Side-chain changes at the interface between a minibinder and the sporulation lipoprotein YhcN/YlaJ

The surface covered by the binder comprised a helix rich in asparagine, glutamine and glutamate, an adjoining strand, and the end of a second helix with the loop that followed it. It belonged to the sporulation lipoprotein YhcN/YlaJ of Salibacterium salarium, and the binder was a 64-residue protein of two helices joined by a loop. All structures and binding outcomes described here were computed predictions, not experimental measurements.

Target sequence: MKKSSWNRYFLLLVSTIILLLSGCGEEETEEVTPTKMKNNNVNQAEQLMEEKVEAITEAVAIKEGENLYAAADVKHTSRFNLEKIRKEAHSLLKKRWPNDTVRFSTDKKVVLELRKLKEDMAQTKMKKKEKIKRLNNIEDLMKG

Starting binder sequence: SIVAALKRLLPQMREIENRAAEIIEELAQSQPLPPEVARALFEARRRRRRERRMIRKILKRLQQ

Each round altered the working design, meaning the best binder found up to that point, and was judged against it. Changes were discarded unless described as kept.

The first round combined E25R, E26L and R46L in the binder. E25 had no stable partner, E26 formed a salt bridge with target K36, and R46 paired with target E58 while lying against the like-charged target R115. With these changes, binding was expected to decrease sharply. The binder could not be placed reliably, and although the removal of salt bridges was a plausible cause, no single change could be blamed.

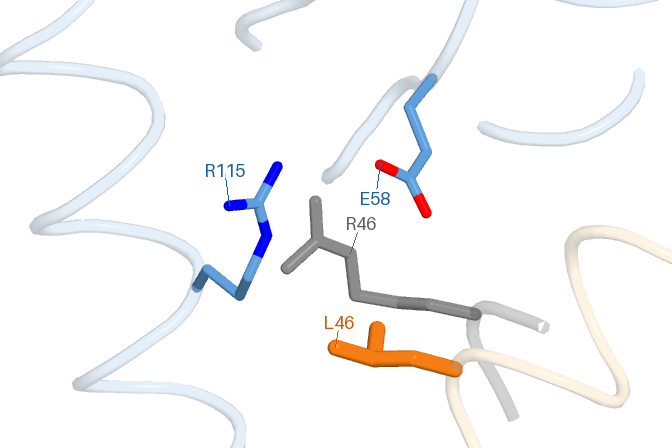
R46L is shown with target E58 and R115, with the old side chain in gray, the new one in orange and target residues in blue. Throughout, dashed lines are the polar contacts of just the one model drawn; the discussion ignores those that don't recur across predictions.

The second round made R14M and E22Q in the binder's first helix. R14 rested on target Q47 and paired with target E51, whereas E22 only grazed target K36 and N40. The predicted hold on the target became much looser. No dependable binding position emerged, perhaps because methionine could not replace the charge of R14.

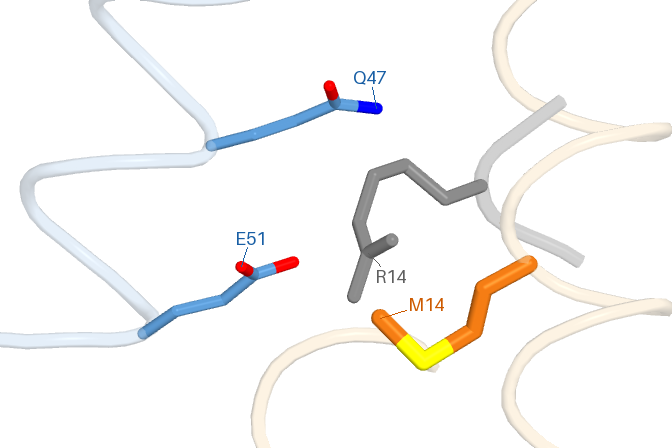
R14M is shown with target Q47 and E51, with the variant laid onto the earlier design's pose.

The third round introduced E17D and R45Q, one in each helix. E17 was hydrogen-bonded to target Q47, while R45 bonded to target N43, paired with target E46 and lay near target K118. The binder bearing these changes was predicted to engage the target more tightly, and it became the working design. Both shorter side chains made only light contact, and the binder shifted. Binder A21 and P35 settled on target N43 and Q123, respectively, and binder R52 bonded to target Q47, while R14 lost its packing on target Q47 and R46 its salt bridge to target E58. Removing a positive charge beside target K118 may have helped, although the changes were not tested separately.

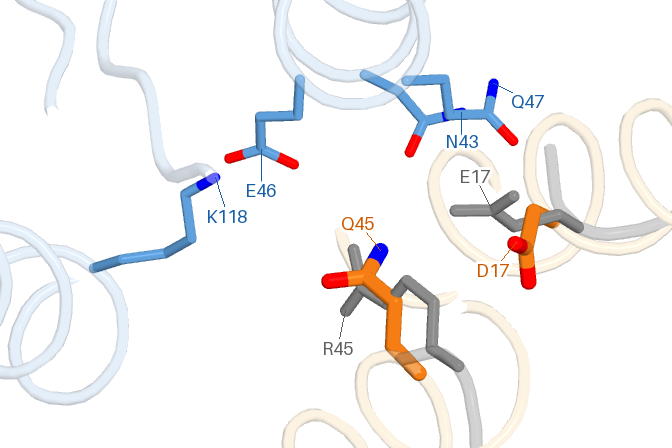
R45Q and E17D are shown with target N43, E46, Q47 and K118.

The fourth round tested A21L, enlarging the alanine that now rested on target N43. According to the model, this likely diminished binding greatly. The complex had no reliable arrangement, which suggested that leucine was too large for so close an approach to the target helix.

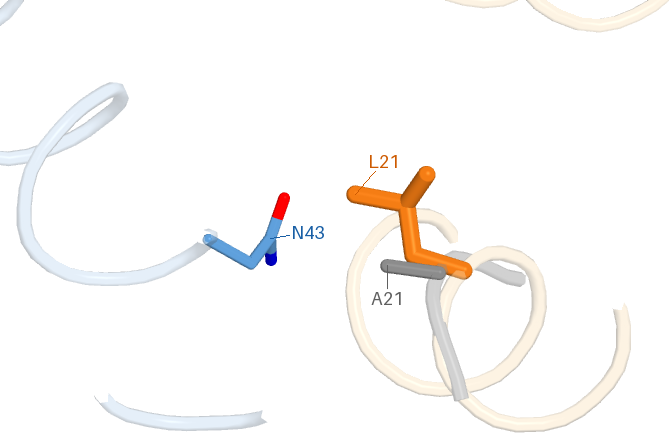
A21L is shown with target N43, with the variant laid onto the earlier design's pose.

In the fifth round, A28S added a hydroxyl to a first-helix residue lying against target A122. For predicted binding, the change was essentially inconsequential. Serine preserved that contact, presumably because it was also small, and binder Q29 gained a backbone hydrogen bond to target K125.

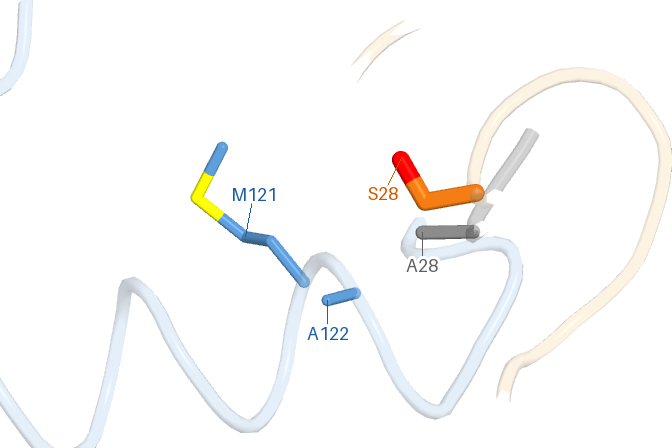
A28S is shown with target M121 and A122.

The sixth round combined D17L, E22W and R39A. The original residues made glancing contacts, D17 with target N43 and Q47, E22 with target N39 and N40, and R39 with target E119. The variant showed a large loss in computed affinity and could not be positioned with confidence. Hydrophobic side chains may have suited this polar surface poorly, but their separate effects were unknown.

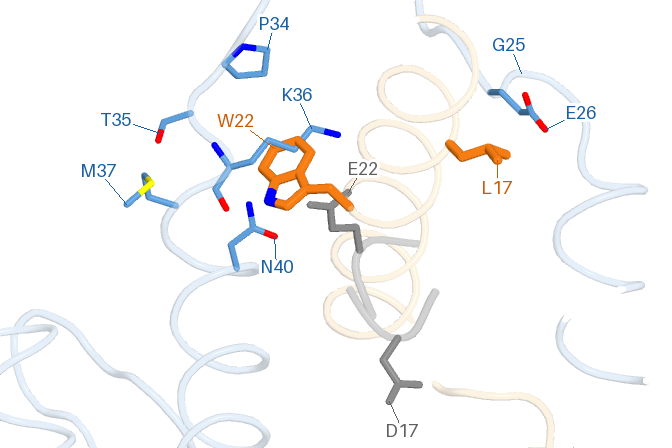
D17L and E22W are shown with target residues including K36, M37 and N40, with the variant laid onto the earlier design's pose.

The seventh round made F42T in the binder's second helix, where the phenylalanine ring lay across target K118, E119 and A122. Binding was expected to fall far below that of the working design. No trustworthy placement was found, probably because a small polar residue could not cover the alanine and the aliphatic stems of the charged residues as the ring had.

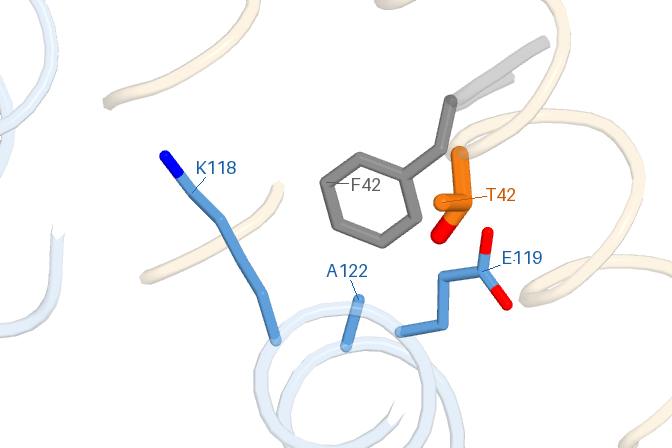
F42T is shown with target K118, E119 and A122.

The eighth round introduced R56Y and K60T near the binder's C terminus. R56 bonded to the backbone of target E50 and leaned on target E51, and K60 formed a salt bridge with target E54. The modelled hold was much looser. Neither new residue kept a stable contact, and in the shifted complex binder D17 replaced R52 as a hydrogen-bond partner of target Q47. This acidic patch appeared to prefer long, positively charged side chains.

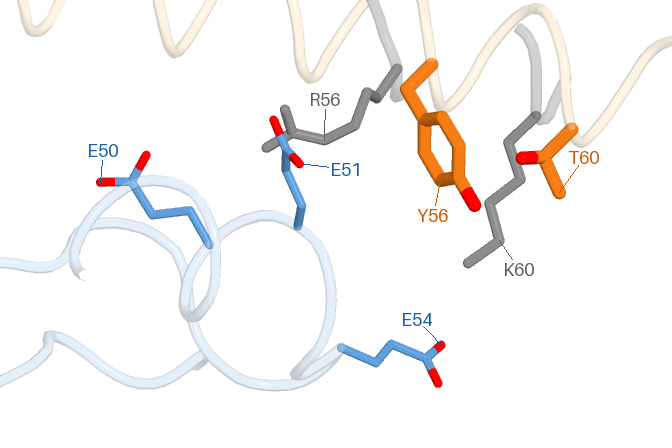
R56Y and K60T are shown with target E50, E51 and E54.

The ninth round tested L9W at a first-helix position with no lasting target contact. The binder bearing it was predicted to engage the target less tightly. Tryptophan found no stable partner either, but the binder moved: E25, A38 and R52 lost their respective contacts with target N39, Q123 and Q47, and binder K57 approached the like-charged target K75. The contacts did not explain why it moved.

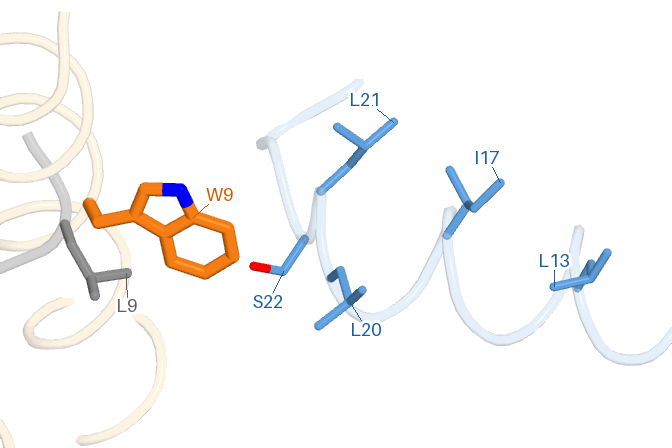
L9W is shown with target L13, I17, L20, L21 and S22.

The tenth round paired R53H with L62I. R53 lay along target T57 in the strand and bonded to its backbone, while L62 had no regular partner. The model indicated that the pair likely diminished binding. Histidine only brushed target E50 and K75, suggesting that it lacked the reach to hold the strand, although an effect of L62I could not be excluded.

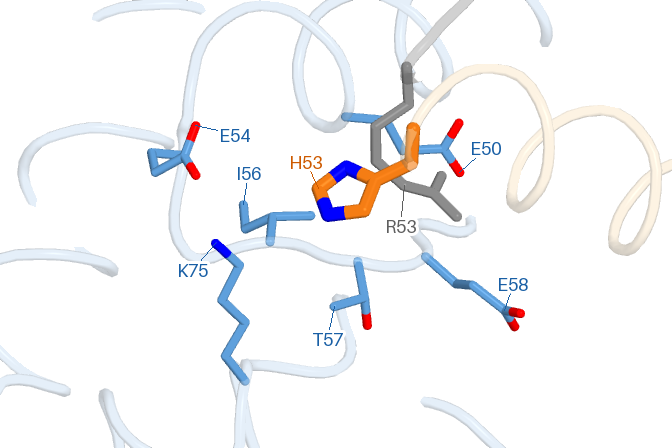
R53H is shown with target residues including E50, T57 and K75.

The eleventh round made F42I, replacing the ring over target K118, E119 and A122 with a branched aliphatic group. For predicted binding, this was harmful. Isoleucine packed only against target E119, and binder L33 lost its packing on target A122, although binder R46 gained contacts with target E58 and R115. The loss was milder than with threonine, consistent with a site that rewarded both hydrophobicity and breadth.

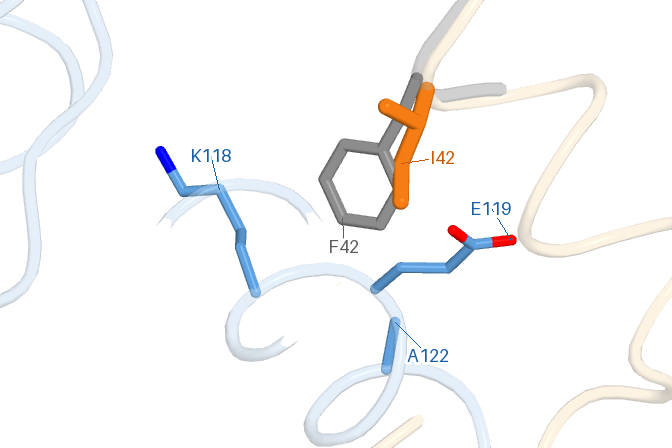
F42I is shown with target K118, E119 and A122.

The twelfth round combined D17P and K60D. D17 lightly touched target N43 and Q47, and K60 paired with target E54. The result was a large loss in computed affinity, with no credible placement of the binder. Proline could have disrupted the first helix, and aspartate could have repelled target E54.

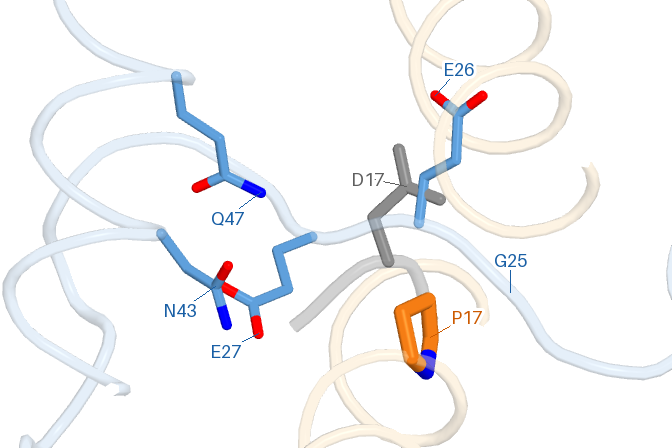
D17P is shown with target residues including N43 and Q47.

The thirteenth round made E51Q and I58V in the binder's second helix, where neither residue touched the target consistently. Binding was expected to stay about level with the working design. Binder R50 gained packing against target E58, but the new residues also lacked steady contacts, which probably explained their neutrality.

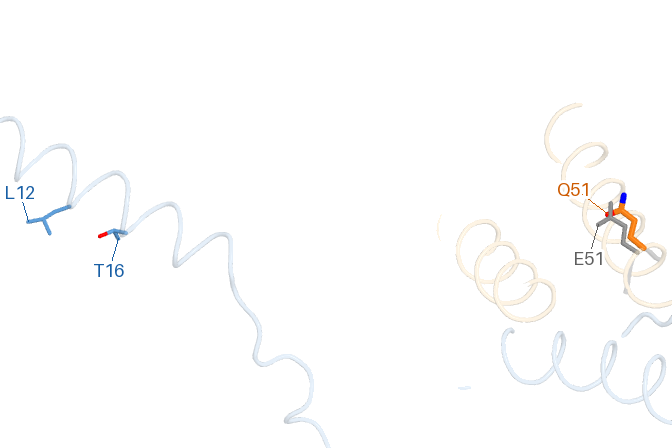
The binder change E51Q is shown with target L12 and T16.

The fourteenth round tested R49K in the middle of the second helix. The arginine bonded to target N43, rested on target E46 and formed salt bridges with target E46 and E50. The predicted hold became tighter, and the change was kept. Lysine retained the salt bridges, packed against target E50 and E58, and bonded to the backbone of target A59. As the binder shifted, R14 returned to target Q47 and R46 to target E58, while R50 lost its salt bridge to target E58 and R52 released target Q47 and E51. The slimmer cation may have fitted better between the target's helix and strand.

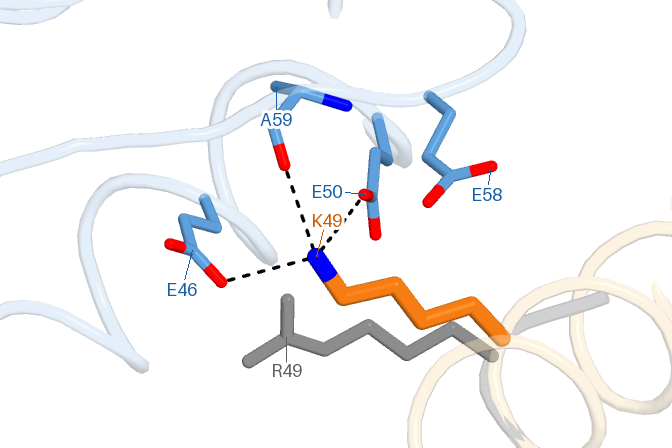
R49K is shown with target E46, E50, E58 and A59, with the old binder laid onto the new pose.

The fifteenth round introduced A21V, I24R and A44E. By then A21 only skimmed target N43, and I24 and A44 had no stable target contacts. The binder bearing these changes was predicted to engage the target far more tightly, and all three were kept. In a shifted complex, valine packed against target N43, binder D17 bonded to target N43 and Q47, and binder P32 reached target K125. E44 had no steady partner, and R24 lay near the like-charged target K118, so neither offered an obvious benefit. Valine may have filled a space too small for leucine, but its contribution was not isolated.

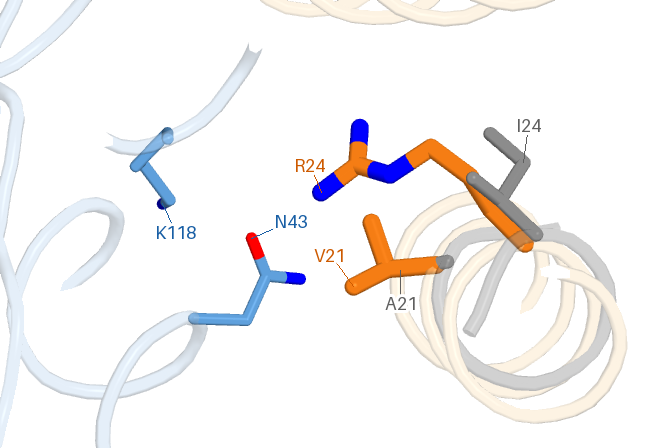
A21V and I24R are shown with target N43 and K118.

The sixteenth round made R14H, replacing the arginine that rested on target Q47 and paired with target E51. According to the model, this likely had little effect on binding, and it was not kept. Histidine packed against and hydrogen-bonded to target Q47, while the binder shifted and R53 lost its bond to the backbone of target T57. The new bonding may have offset that loss and the missing salt bridge.

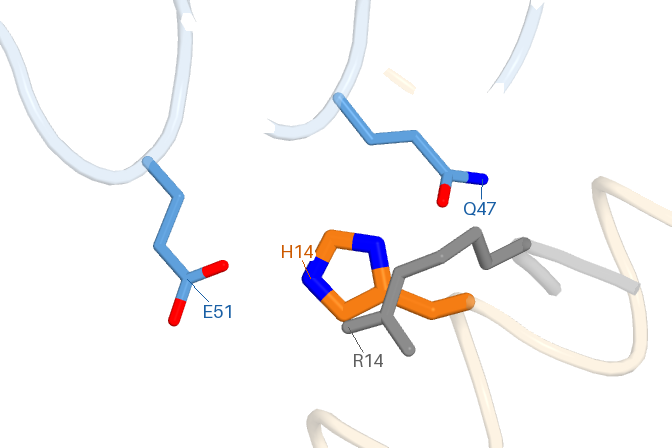
R14H is shown with target Q47 and E51.

The seventeenth round combined V21A with P32G. V21 sat against target N43, and P32, in the binder's loop, lay on target Q123, T124 and K125. For predicted binding, the pair was harmful. Both smaller residues made only faint contact. The binder moved, bringing P35 onto target Q123 but breaking the hydrogen bonds from D17 to target N43 and Q47 and from Q45 to target E46. Reduced packing at either site, or a more flexible loop, could have been responsible.

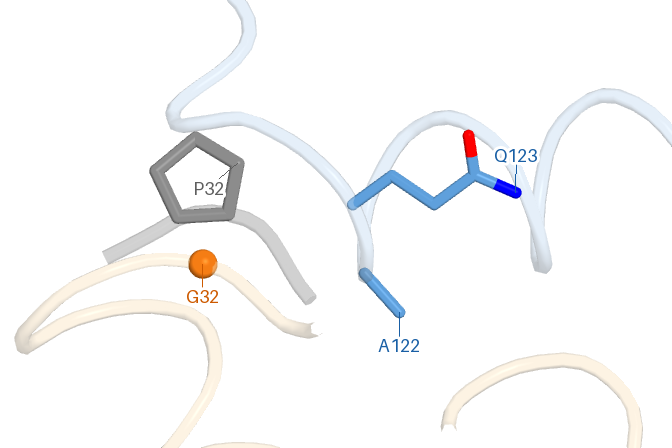
P32G is shown with target A122 and Q123, with the old binder laid onto the new pose.

The eighteenth round made I16L and F42S. I16 grazed target L21, and F42 covered target K118, E119 and A122. The variant showed a large loss in computed affinity. Leucine had no stable contact, serine scarcely reached target E119, and the shifted binder lost the packing of V21 on target N43 and of P32 on target Q123. Given the earlier single changes at position 42, removal of the ring was the likelier cause.

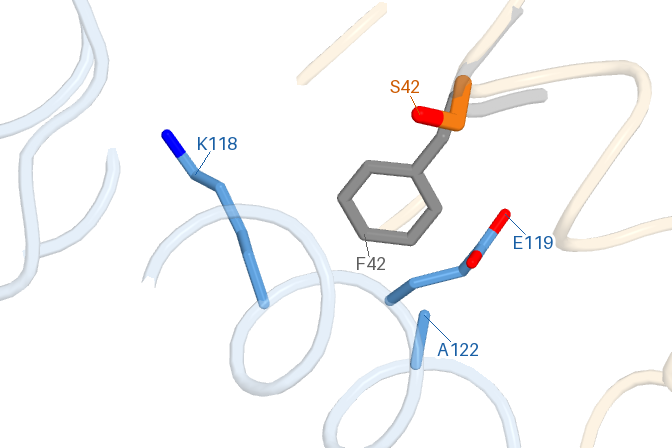
F42S is shown with target K118, E119 and A122.

The best design overall was that of the fifteenth round, which carried E17D, A21V, I24R, A44E, R45Q and R49K. It had a confidently modelled interface and was predicted to bind far better than the starting design.

Final binder sequence: SIVAALKRLLPQMREIDNRAVEIREELAQSQPLPPEVARALFEEQRRRKRERRMIRKILKRLQQ

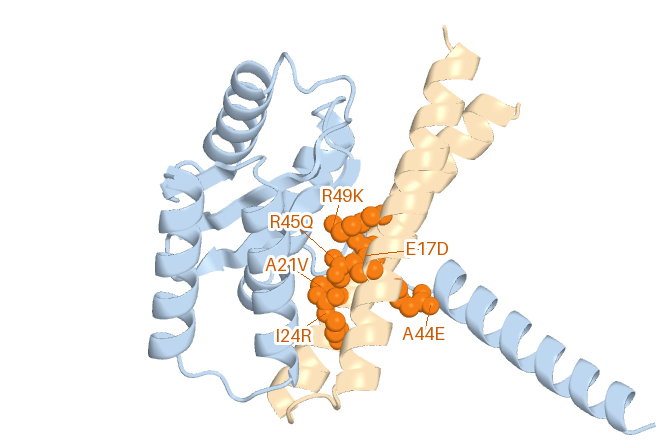
The whole final complex is shown with the target in pale blue, the binder in pale orange and the side chains that differ from the start as orange spheres.

Taken together, the predictions favored hydrophobic packing around target A122 and Q123. The clearest preference was for a broad ring at binder position 42, where phenylalanine outperformed every replacement tried, with binder A28, P32, L33 and A38 covering the adjacent surface. Against target N43, E46 and Q47, the favored binder offered a medium-sized valine at position 21 and the hydrogen-bonding D17 and Q45, although each arrived together with other changes.

Along the target's acidic patch and strand, the predictions favored long, positively charged binder residues: lysine over arginine at position 49 and, on the evidence of combined changes, R46, R53, R56 and K60. Binder position 14 accepted arginine or histidine, and position 28 alanine or serine. The predictions argued against a smaller residue at 42, leucine at 21 and tryptophan at 9, and against combinations that stripped charges from the interface, put proline in the first helix or put glycine in place of the loop's P32.